# Fitting a minibinder to 8-oxo-dGTP diphosphatase

How does a small helical protein grip strands that mix greasy side chains with charges and backbone groups? It must cover the nonpolar patches without stranding polar atoms away from water. Here that problem is posed by 8-oxo-dGTP diphosphatase from Desulfuromonas.

Target: MYPLLVVAGLVFHHNKLLITQRPPGKKHAGYWEFPGGKLEKDESPVNALVRELCEEIDLEVTQCEIFDVVYHRYDEQPVLLMVYRCQSDTSRVRHLEVSDHAWIDVEELHNYSMLPADDELIEQVIKKNAPQ

Starting binder, 90 residues: GEEEEEEEEARRLLRQLKQKLEIFELVYVMYQENGRPPDSPSPEVLEEMLEVLLRQMKELKEELLERELSPEDREFLEEIMARVERLFRQ

Folding the sequences together gives this model.
Amino acid sequence: MYPLLVVAGLVFHHNKLLITQRPPGKKHAGYWEFPGGKLEKDESPVNALVRELCEEIDLEVTQCEIFDVVYHRYDEQPVLLMVYRCQSDTSRVRHLEVSDHAWIDVEELHNYSMLPADDELIEQVIKKNAPQ
Amino acid sequence: GEEEEEEEEARRLLRQLKQKLEIFELVYVMYQENGRPPDSPSPEVLEEMLEVLLRQMKELKEELLERELSPEDREFLEEIMARVERLFRQ
Repeated sequence: MYPLLVVAGLVFHHNKLLITQRPPGKKHAGYWEFPGGKLEKDESPVNALVRELCEEIDLEVTQCEIFDVVYHRYDEQPVLLMVYRCQSDTSRVRHLEVSDHAWIDVEELHNYSMLPADDELIEQVIKKNAPQ
Repeated sequence: GEEEEEEEEARRLLRQLKQKLEIFELVYVMYQENGRPPDSPSPEVLEEMLEVLLRQMKELKEELLERELSPEDREFLEEIMARVERLFRQ
């Protein structure tokens, strides 16, 4: 069984990181995550991320580069999470498919209930992106 | 005391390194299987994933080498890195 392929974005605007809250009626509603979603057939991870950000929050990003690859098992469904670090020229977010959003300092990630796979990223995100 | 804390940190880093190796091996198998499912990432994307995982493992290795490791932990580290080298030579 191949893992489900999912993309997520570490979207930065003026050194603030974007997190979004999962909407009601979804599995893990109320948890926070780095925005993204499943790859579609024949879709590159970057194209999937750009599409998902547009669909969920109407946000454009640039300079997407691979940051990390995480493997996580939700019950019996393995997920391979491809994480990209990206930039946005604006902080304007529409809540099209999310309940809420926040632009945070990376150290504030510990204050949020993150999805399990995203939670595994927190230490690396802080280590690589916090001010020295 | 401090020796116990240092040994626990070294073992934590070794577990992280082993976890990254397991992901690397998974992605490497996907990369080598020419008959991958239609929704698998392209070979180019899989190469990018392997590159970032390798970089992360090298960083963990370097962090571990800055510590005084027990002989058992050093042997384990060397075993892990030998597995990575064998895969990369293919």

All structures and binding effects are computed and would need confirming by experiment. Each candidate is built on and compared with the incumbent, the best design so far. Mutations are always in the binder, and each contact names the binder residue first and its target partners second.

## K20R/I23E/S40P/M49N

Lys20 bonds to target Asp68 and the Val69 backbone, Ile23 covers Val69 through Tyr71, Ser40 grazes Leu5, and Met49 rests on Val69, Leu80 and Met82. What happens when all four change?

The candidate ranks far lower, with no reliable binding pose. Polar groups at 23 and 49 probably suit the greasy strands poorly.

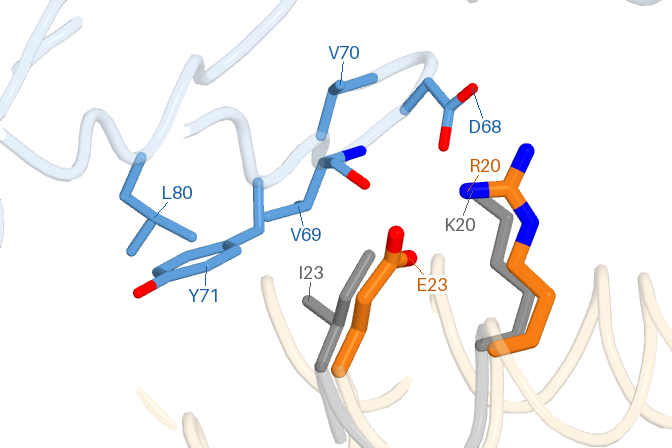
I23E and K20R beside target Asp68 through Tyr71, with old side chains gray, new ones orange and target residues blue. Throughout, dashed lines are the polar contacts of just the one model drawn; the text counts only contacts that most of the models share.

## I23V/P37Q/E63P

Ile23 lies along the target strand, Pro37 meets Tyr2, and Glu63 pairs with Lys127. How do valine, glutamine and proline compare?

They are predicted to be harmless, but the incumbent stays. Val23 keeps only Val69, Gln37 still meets Tyr2, and Pro63 loses the salt bridge. New contacts, including binder Met30 on target Leu80, may compensate.

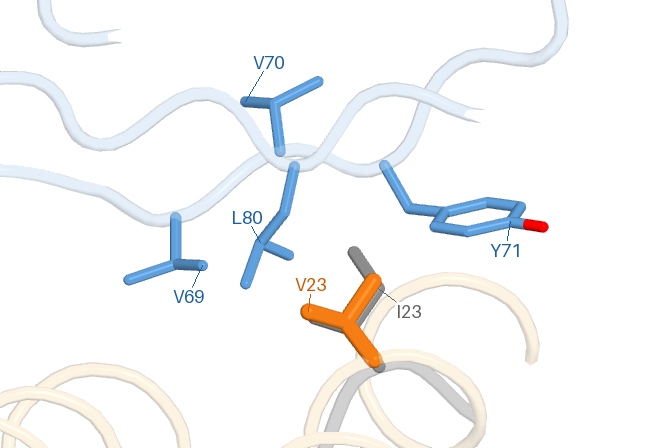
I23V beside target Val69, Val70 and Tyr71.

## K20L/E33D/P37R

Lys20 forms a salt bridge with target Asp68, Glu33 grazes Tyr2, and Pro37 leans on that ring. What does this trio do?

It is predicted to be very harmful, and no dependable pose emerges. Leucine cannot hydrogen-bond to the aspartate, which is one possible cause.

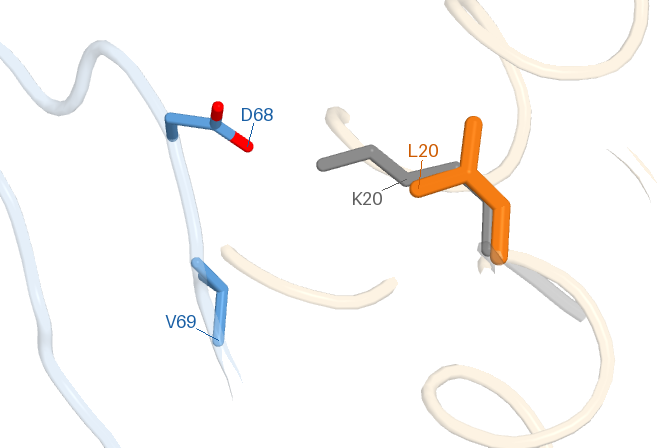
K20L beside target Asp68 and Val69.

## P37V/M49Y/L53Y

Pro37 touches target Tyr2, while Met49 and Leu53 share Val69. How do a valine and two aromatic rings fare?

Together they rank much lower, without a credible pose. The tyrosines may be too bulky to fit between the binder's second helix and the strands.

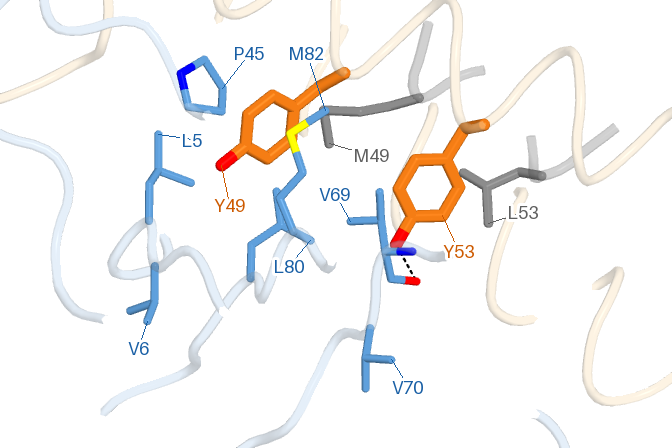
M49Y and L53Y near target Val69, Leu80 and Met82.

## L26R/M30A/R36N/L53T

Leu26 sits on target Tyr71 and Leu53 on Val69, while Met30 and Arg36 brush Tyr2. What follows from replacing them?

The predicted harm is large, and the pose becomes uncertain. Losing both leucines and the methionine plausibly removes too much nonpolar surface.

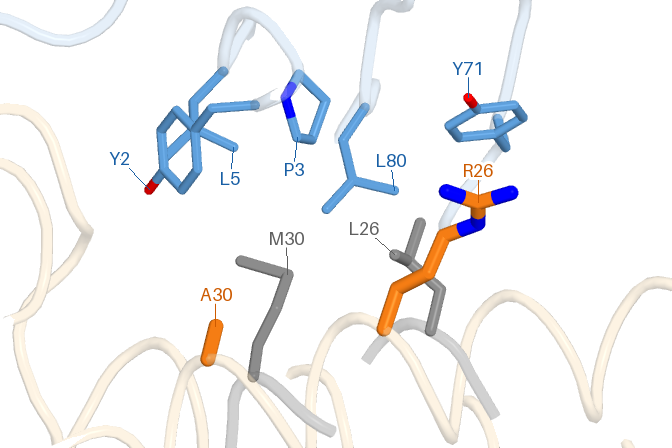
L26R and M30A near target Tyr2, Pro3 and Tyr71.

## L26A/Y28V/M49I/Q56V

Leu26 touches target Tyr71, Tyr28 has no steady partner, Met49 covers Val69, Leu80 and Met82, and Gln56 hydrogen-bonds to Asp68 and the Phe67 backbone. Where does this set rank?

It ranks lower. The binder shifts, placing Ile49 on Leu5 and Met82, and Val56 on Ile66. Ala26 loses Tyr71, a plausible cost of shortening that side chain.

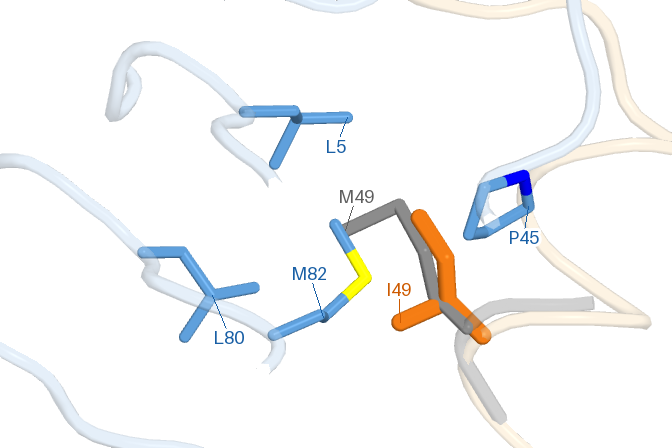
M49I among target Leu5, Leu80 and Met82.

## V52T/L53I/E59P

Val52 meets target Ile66, Leu53 meets Val69, and Glu59 pairs with Lys128. What do these mutations in the second helix bring?

They are predicted to be harmful. Thr52 and Ile53 keep their partners, but Pro59 loses its salt bridge, as does binder Glu63. Proline may be distorting the helix.

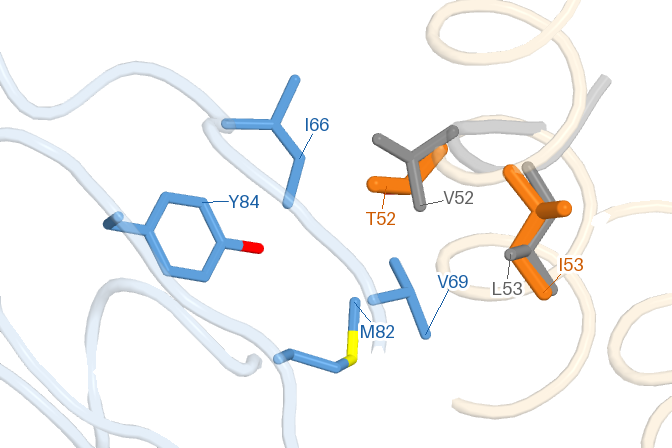
V52T and L53I beside target Ile66 and Val69.

## K20E/V27Y/P41L/Q56K

Lys20 and Gln56 both engage target Asp68, Val27 skims Leu80, and Pro41 touches Leu5. How does rearranging the charges and adding bulk turn out?

The candidate ranks lower. In a shifted pose, Lys56 takes over Asp68, Glu20 turns to Tyr71, Tyr27 reaches Tyr2 and Pro3, and Leu41 keeps Leu5. These gains may not repay lost packing, such as binder Leu26 on target Tyr71.

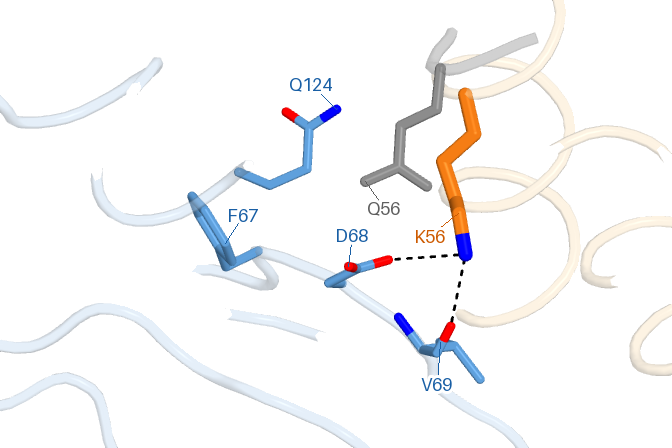
Q56K beside target Phe67, Asp68 and Val69.

## Q16R/P37R/Q56V

Gln16 has no steady partner, Pro37 touches target Tyr2, and Gln56 hydrogen-bonds to Phe67 and Asp68. What do two arginines and a valine offer?

The set is predicted to be helpful and becomes the incumbent. Arg16 hydrogen-bonds to Gln124, despite nearing the like charge of Lys127. Arg37 keeps Tyr2, and Val56 only grazes its old partners. Binder Met30 gains target Leu80, and Glu48 gains Ile66 and Tyr84, so the benefit may be partly indirect.

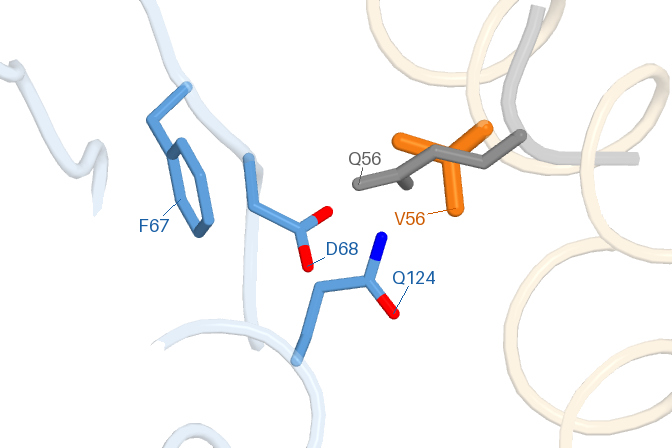
Q56V beside target Phe67 and Asp68.

## R16W/E33K/R55K/E59K

Arg16 bonds to target Gln124, Glu33 lacks a steady partner, Arg55 skims Ile66, and Glu59 pairs with Lys128. How do tryptophan and three lysines perform?

They rank far lower. Trp16 rests on Gln124, Lys33 and Lys55 make only glancing contact, and Lys59 loses the salt bridge. Positive charge near the target's lysines is a likely liability.

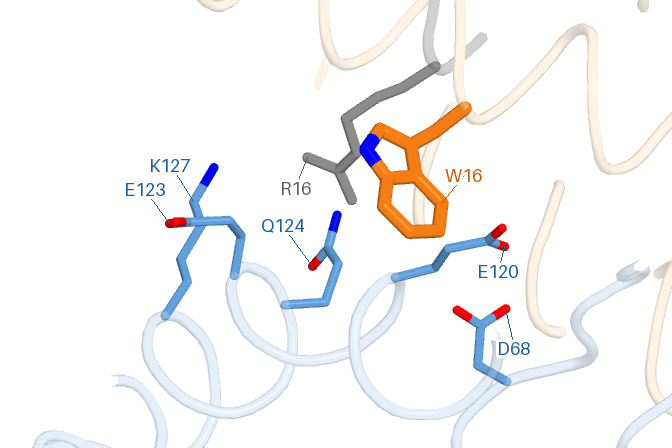
R16W near target Glu123, Gln124 and Lys127.

## E9R/R16Y/R37Q/V45S

Glu9 lies near the like-charged target Glu123, Arg16 bonds to Gln124, Arg37 touches Tyr2, and Val45 meets Pro45. What changes in the ranking?

Very little: the set is predicted to be harmless, and the incumbent remains. Arg9 finds no partner, Tyr16 grazes Glu120 and Gln124, and Gln37 and Ser45 keep their contacts. Relieved repulsion may offset the lost hydrogen bond.

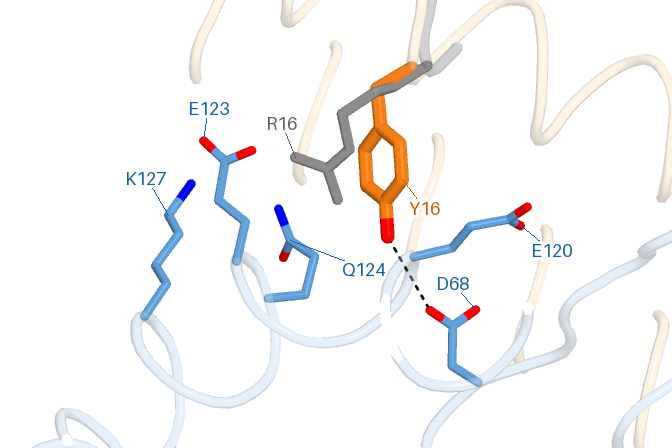
R16Y near target Glu120 and Gln124.

## R12S/R16E/L26E

Arg12 pairs with target Glu123, Arg16 bonds to Gln124, and Leu26 covers Tyr71. What is the effect of a more acidic first helix?

The predicted effect is harmful. Glu16 gains a salt bridge with Lys127, but Ser12 loses Glu123. Glu26 still lies on Tyr71, where a carboxylate probably pays for shedding water.

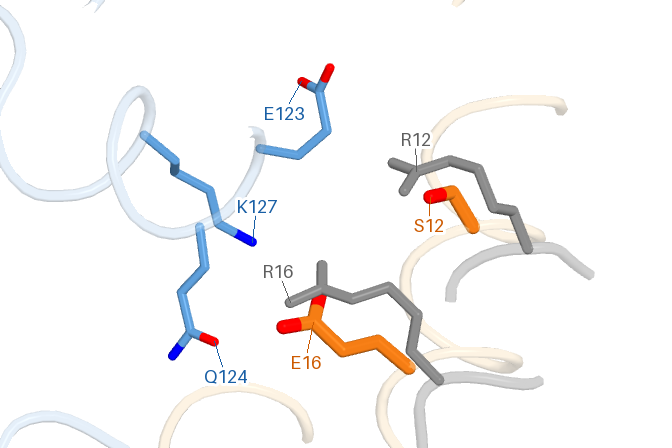
R16E and R12S near target Glu123, Gln124 and Lys127.

## K20R/L26M/V27I/R55F

Lys20 holds target Asp68 and the Val69 backbone, Leu26 covers Tyr71, Val27 skims Leu80, and Arg55 skims Ile66. How do these mostly conservative mutations rank?

They rank far lower. Yet Arg20 keeps both bonds, Met26 adds Pro3, Ile27 settles on Leu80, and Phe55 on Ile66. Binder Met30 loses target Leu80 and Glu48 loses Tyr84, but the contacts hardly explain so large a drop.

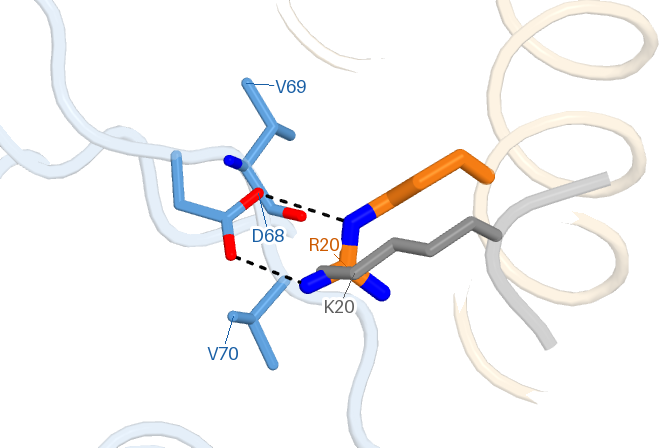
K20R beside target Asp68 and Val69.

## R12L/K20G/M49L

Arg12 pairs with target Glu123, Lys20 pairs with Asp68, and Met49 covers Val69, Leu80 and Met82. What comes of two leucines and a glycine?

The candidate is predicted to be harmful. Leu12 and Gly20 have no steady partners, while a shifted pose puts Leu49 on Leu5 and Met82 and Arg16 on Asp68. Glycine may also weaken the helix.

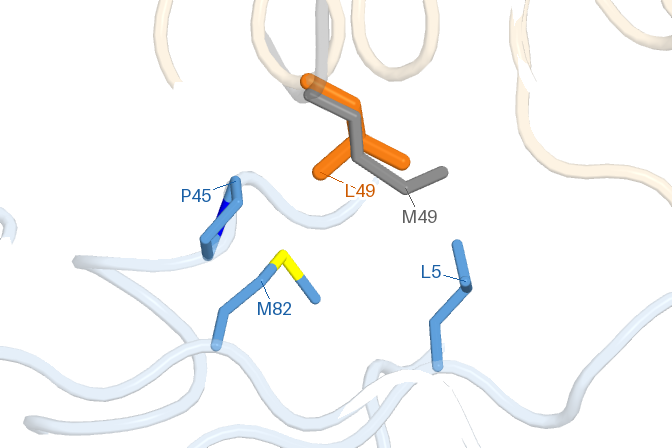
M49L near target Leu5, Pro45 and Met82.

## K20Y/E22Q/M49I/V52L

Lys20 holds target Asp68 and Val69, Glu22 has no steady partner, Met49 covers the strands, and Val52 touches Ile66. How does this combination fare?

It ranks higher and takes over as incumbent. The pose shifts: Tyr20 hydrogen-bonds to Asp68, and Arg16 assumes the lysine's former bonds. Gln22 stays free, Ile49 meets Leu5 and Met82, and Leu52 spans Pro45, Ile66 and Met82. Fuller packing with Asp68 still satisfied may explain the gain, though no mutation is tested alone.

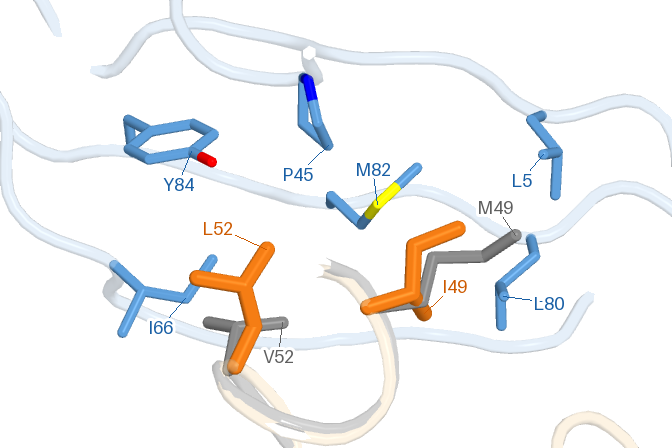
V52L and M49I against target Leu5, Pro45, Ile66 and Met82.

## E9D/R16H/L26K/E63R

Glu9 now pairs with target Lys127, Arg16 with Asp68, and Glu63 with Lys128, while Leu26 covers Pro3 and Tyr71. What happens when these are replaced?

Substantial harm is predicted, with no trustworthy pose. Histidine may fall short of Asp68, Arg63 may repel Lys128, and Lys26 brings charge to a nonpolar patch.

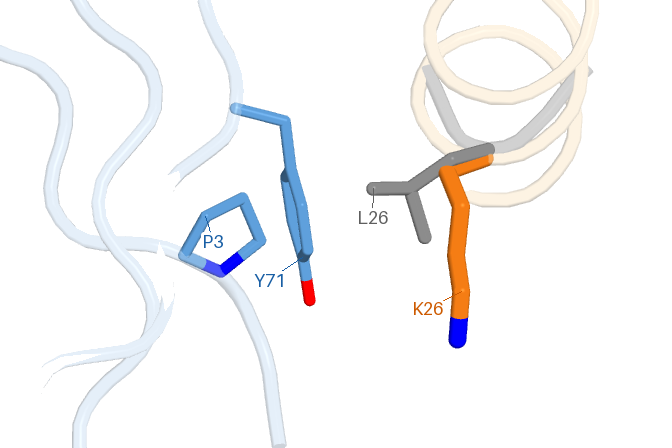
L26K beside target Pro3 and Tyr71.

## I23V/S40R/E48H/I49L

Ile23 touches target Tyr71, Ser40 touches Tyr2, Glu48 bonds to Ser44 and rests on Pro45, and Ile49 meets Leu5 and Met82. Where do these mutations lead?

The candidate ranks much lower. Val23 adds Leu80 and Arg40 keeps Tyr2, but His48 loses Ser44 and Leu49 trades Leu5 for Leu80. Binder Leu26 also loses target Pro3, and Leu52 loses Pro45, suggesting a looser fit.

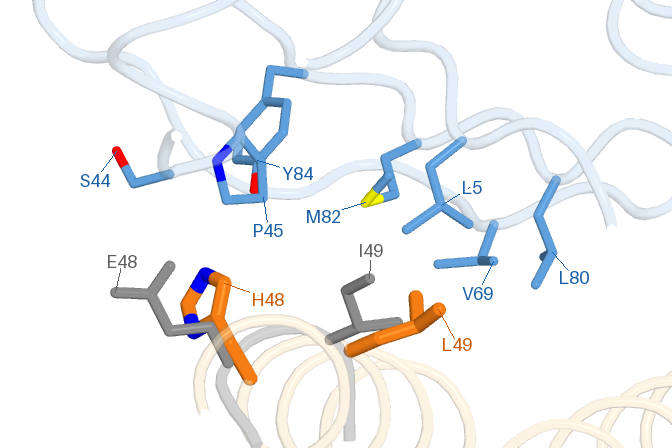
I49L and E48H near target Leu5, Ser44, Pro45 and Leu80.

## What this target wants

The best design carries Q16R/K20Y/E22Q/P37R/M49I/V52L/Q56V. It ranks far higher than the start, with a confidently predicted interface.

Final binder: GEEEEEEEEARRLLRRLKQYLQIFELVYVMYQENGRRPDSPSPEVLEEILELLLRVMKELKEELLERELSPEDREFLEEIMARVERLFRQ

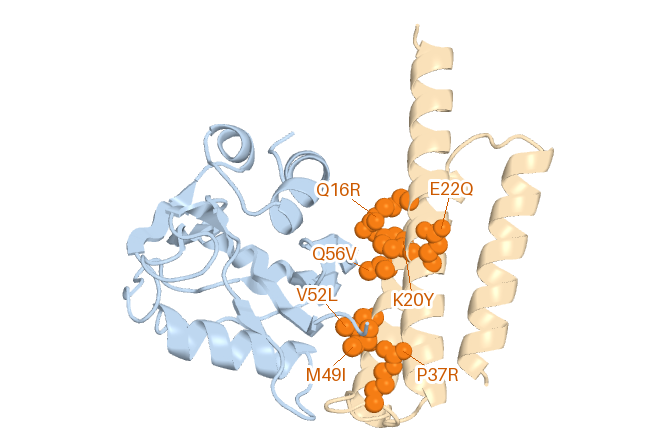
The final complex, with the target pale blue, the binder pale orange and mutated side chains as orange spheres.

The predictions favor a nonpolar center of moderate-sized side chains. Binder Ile23, Leu26 and Met30 cover target Tyr71, Pro3 and Tyr2. Binder Ile49, Leu52, Leu53 and Val56 cover target Leu5, Pro45, Ile66, Val69 and Met82.

Around that center, they favor complementary polar groups: Arg16 and Tyr20 for target Asp68, Glu48 for Ser44, and Glu9 and Glu63 for Lys127 and Lys128. Binder position 37 seems tolerant, reaching target Tyr2 as proline, glutamine or arginine.

Candidates rank lower with charge at binder positions 23 or 26, tyrosines or small polar residues at 49 and 53, or positive charge facing target Lys128. Because the mutations come in groups, these remain inferences. Context matters too: M49I and Q56V each appear in both a losing and a winning candidate.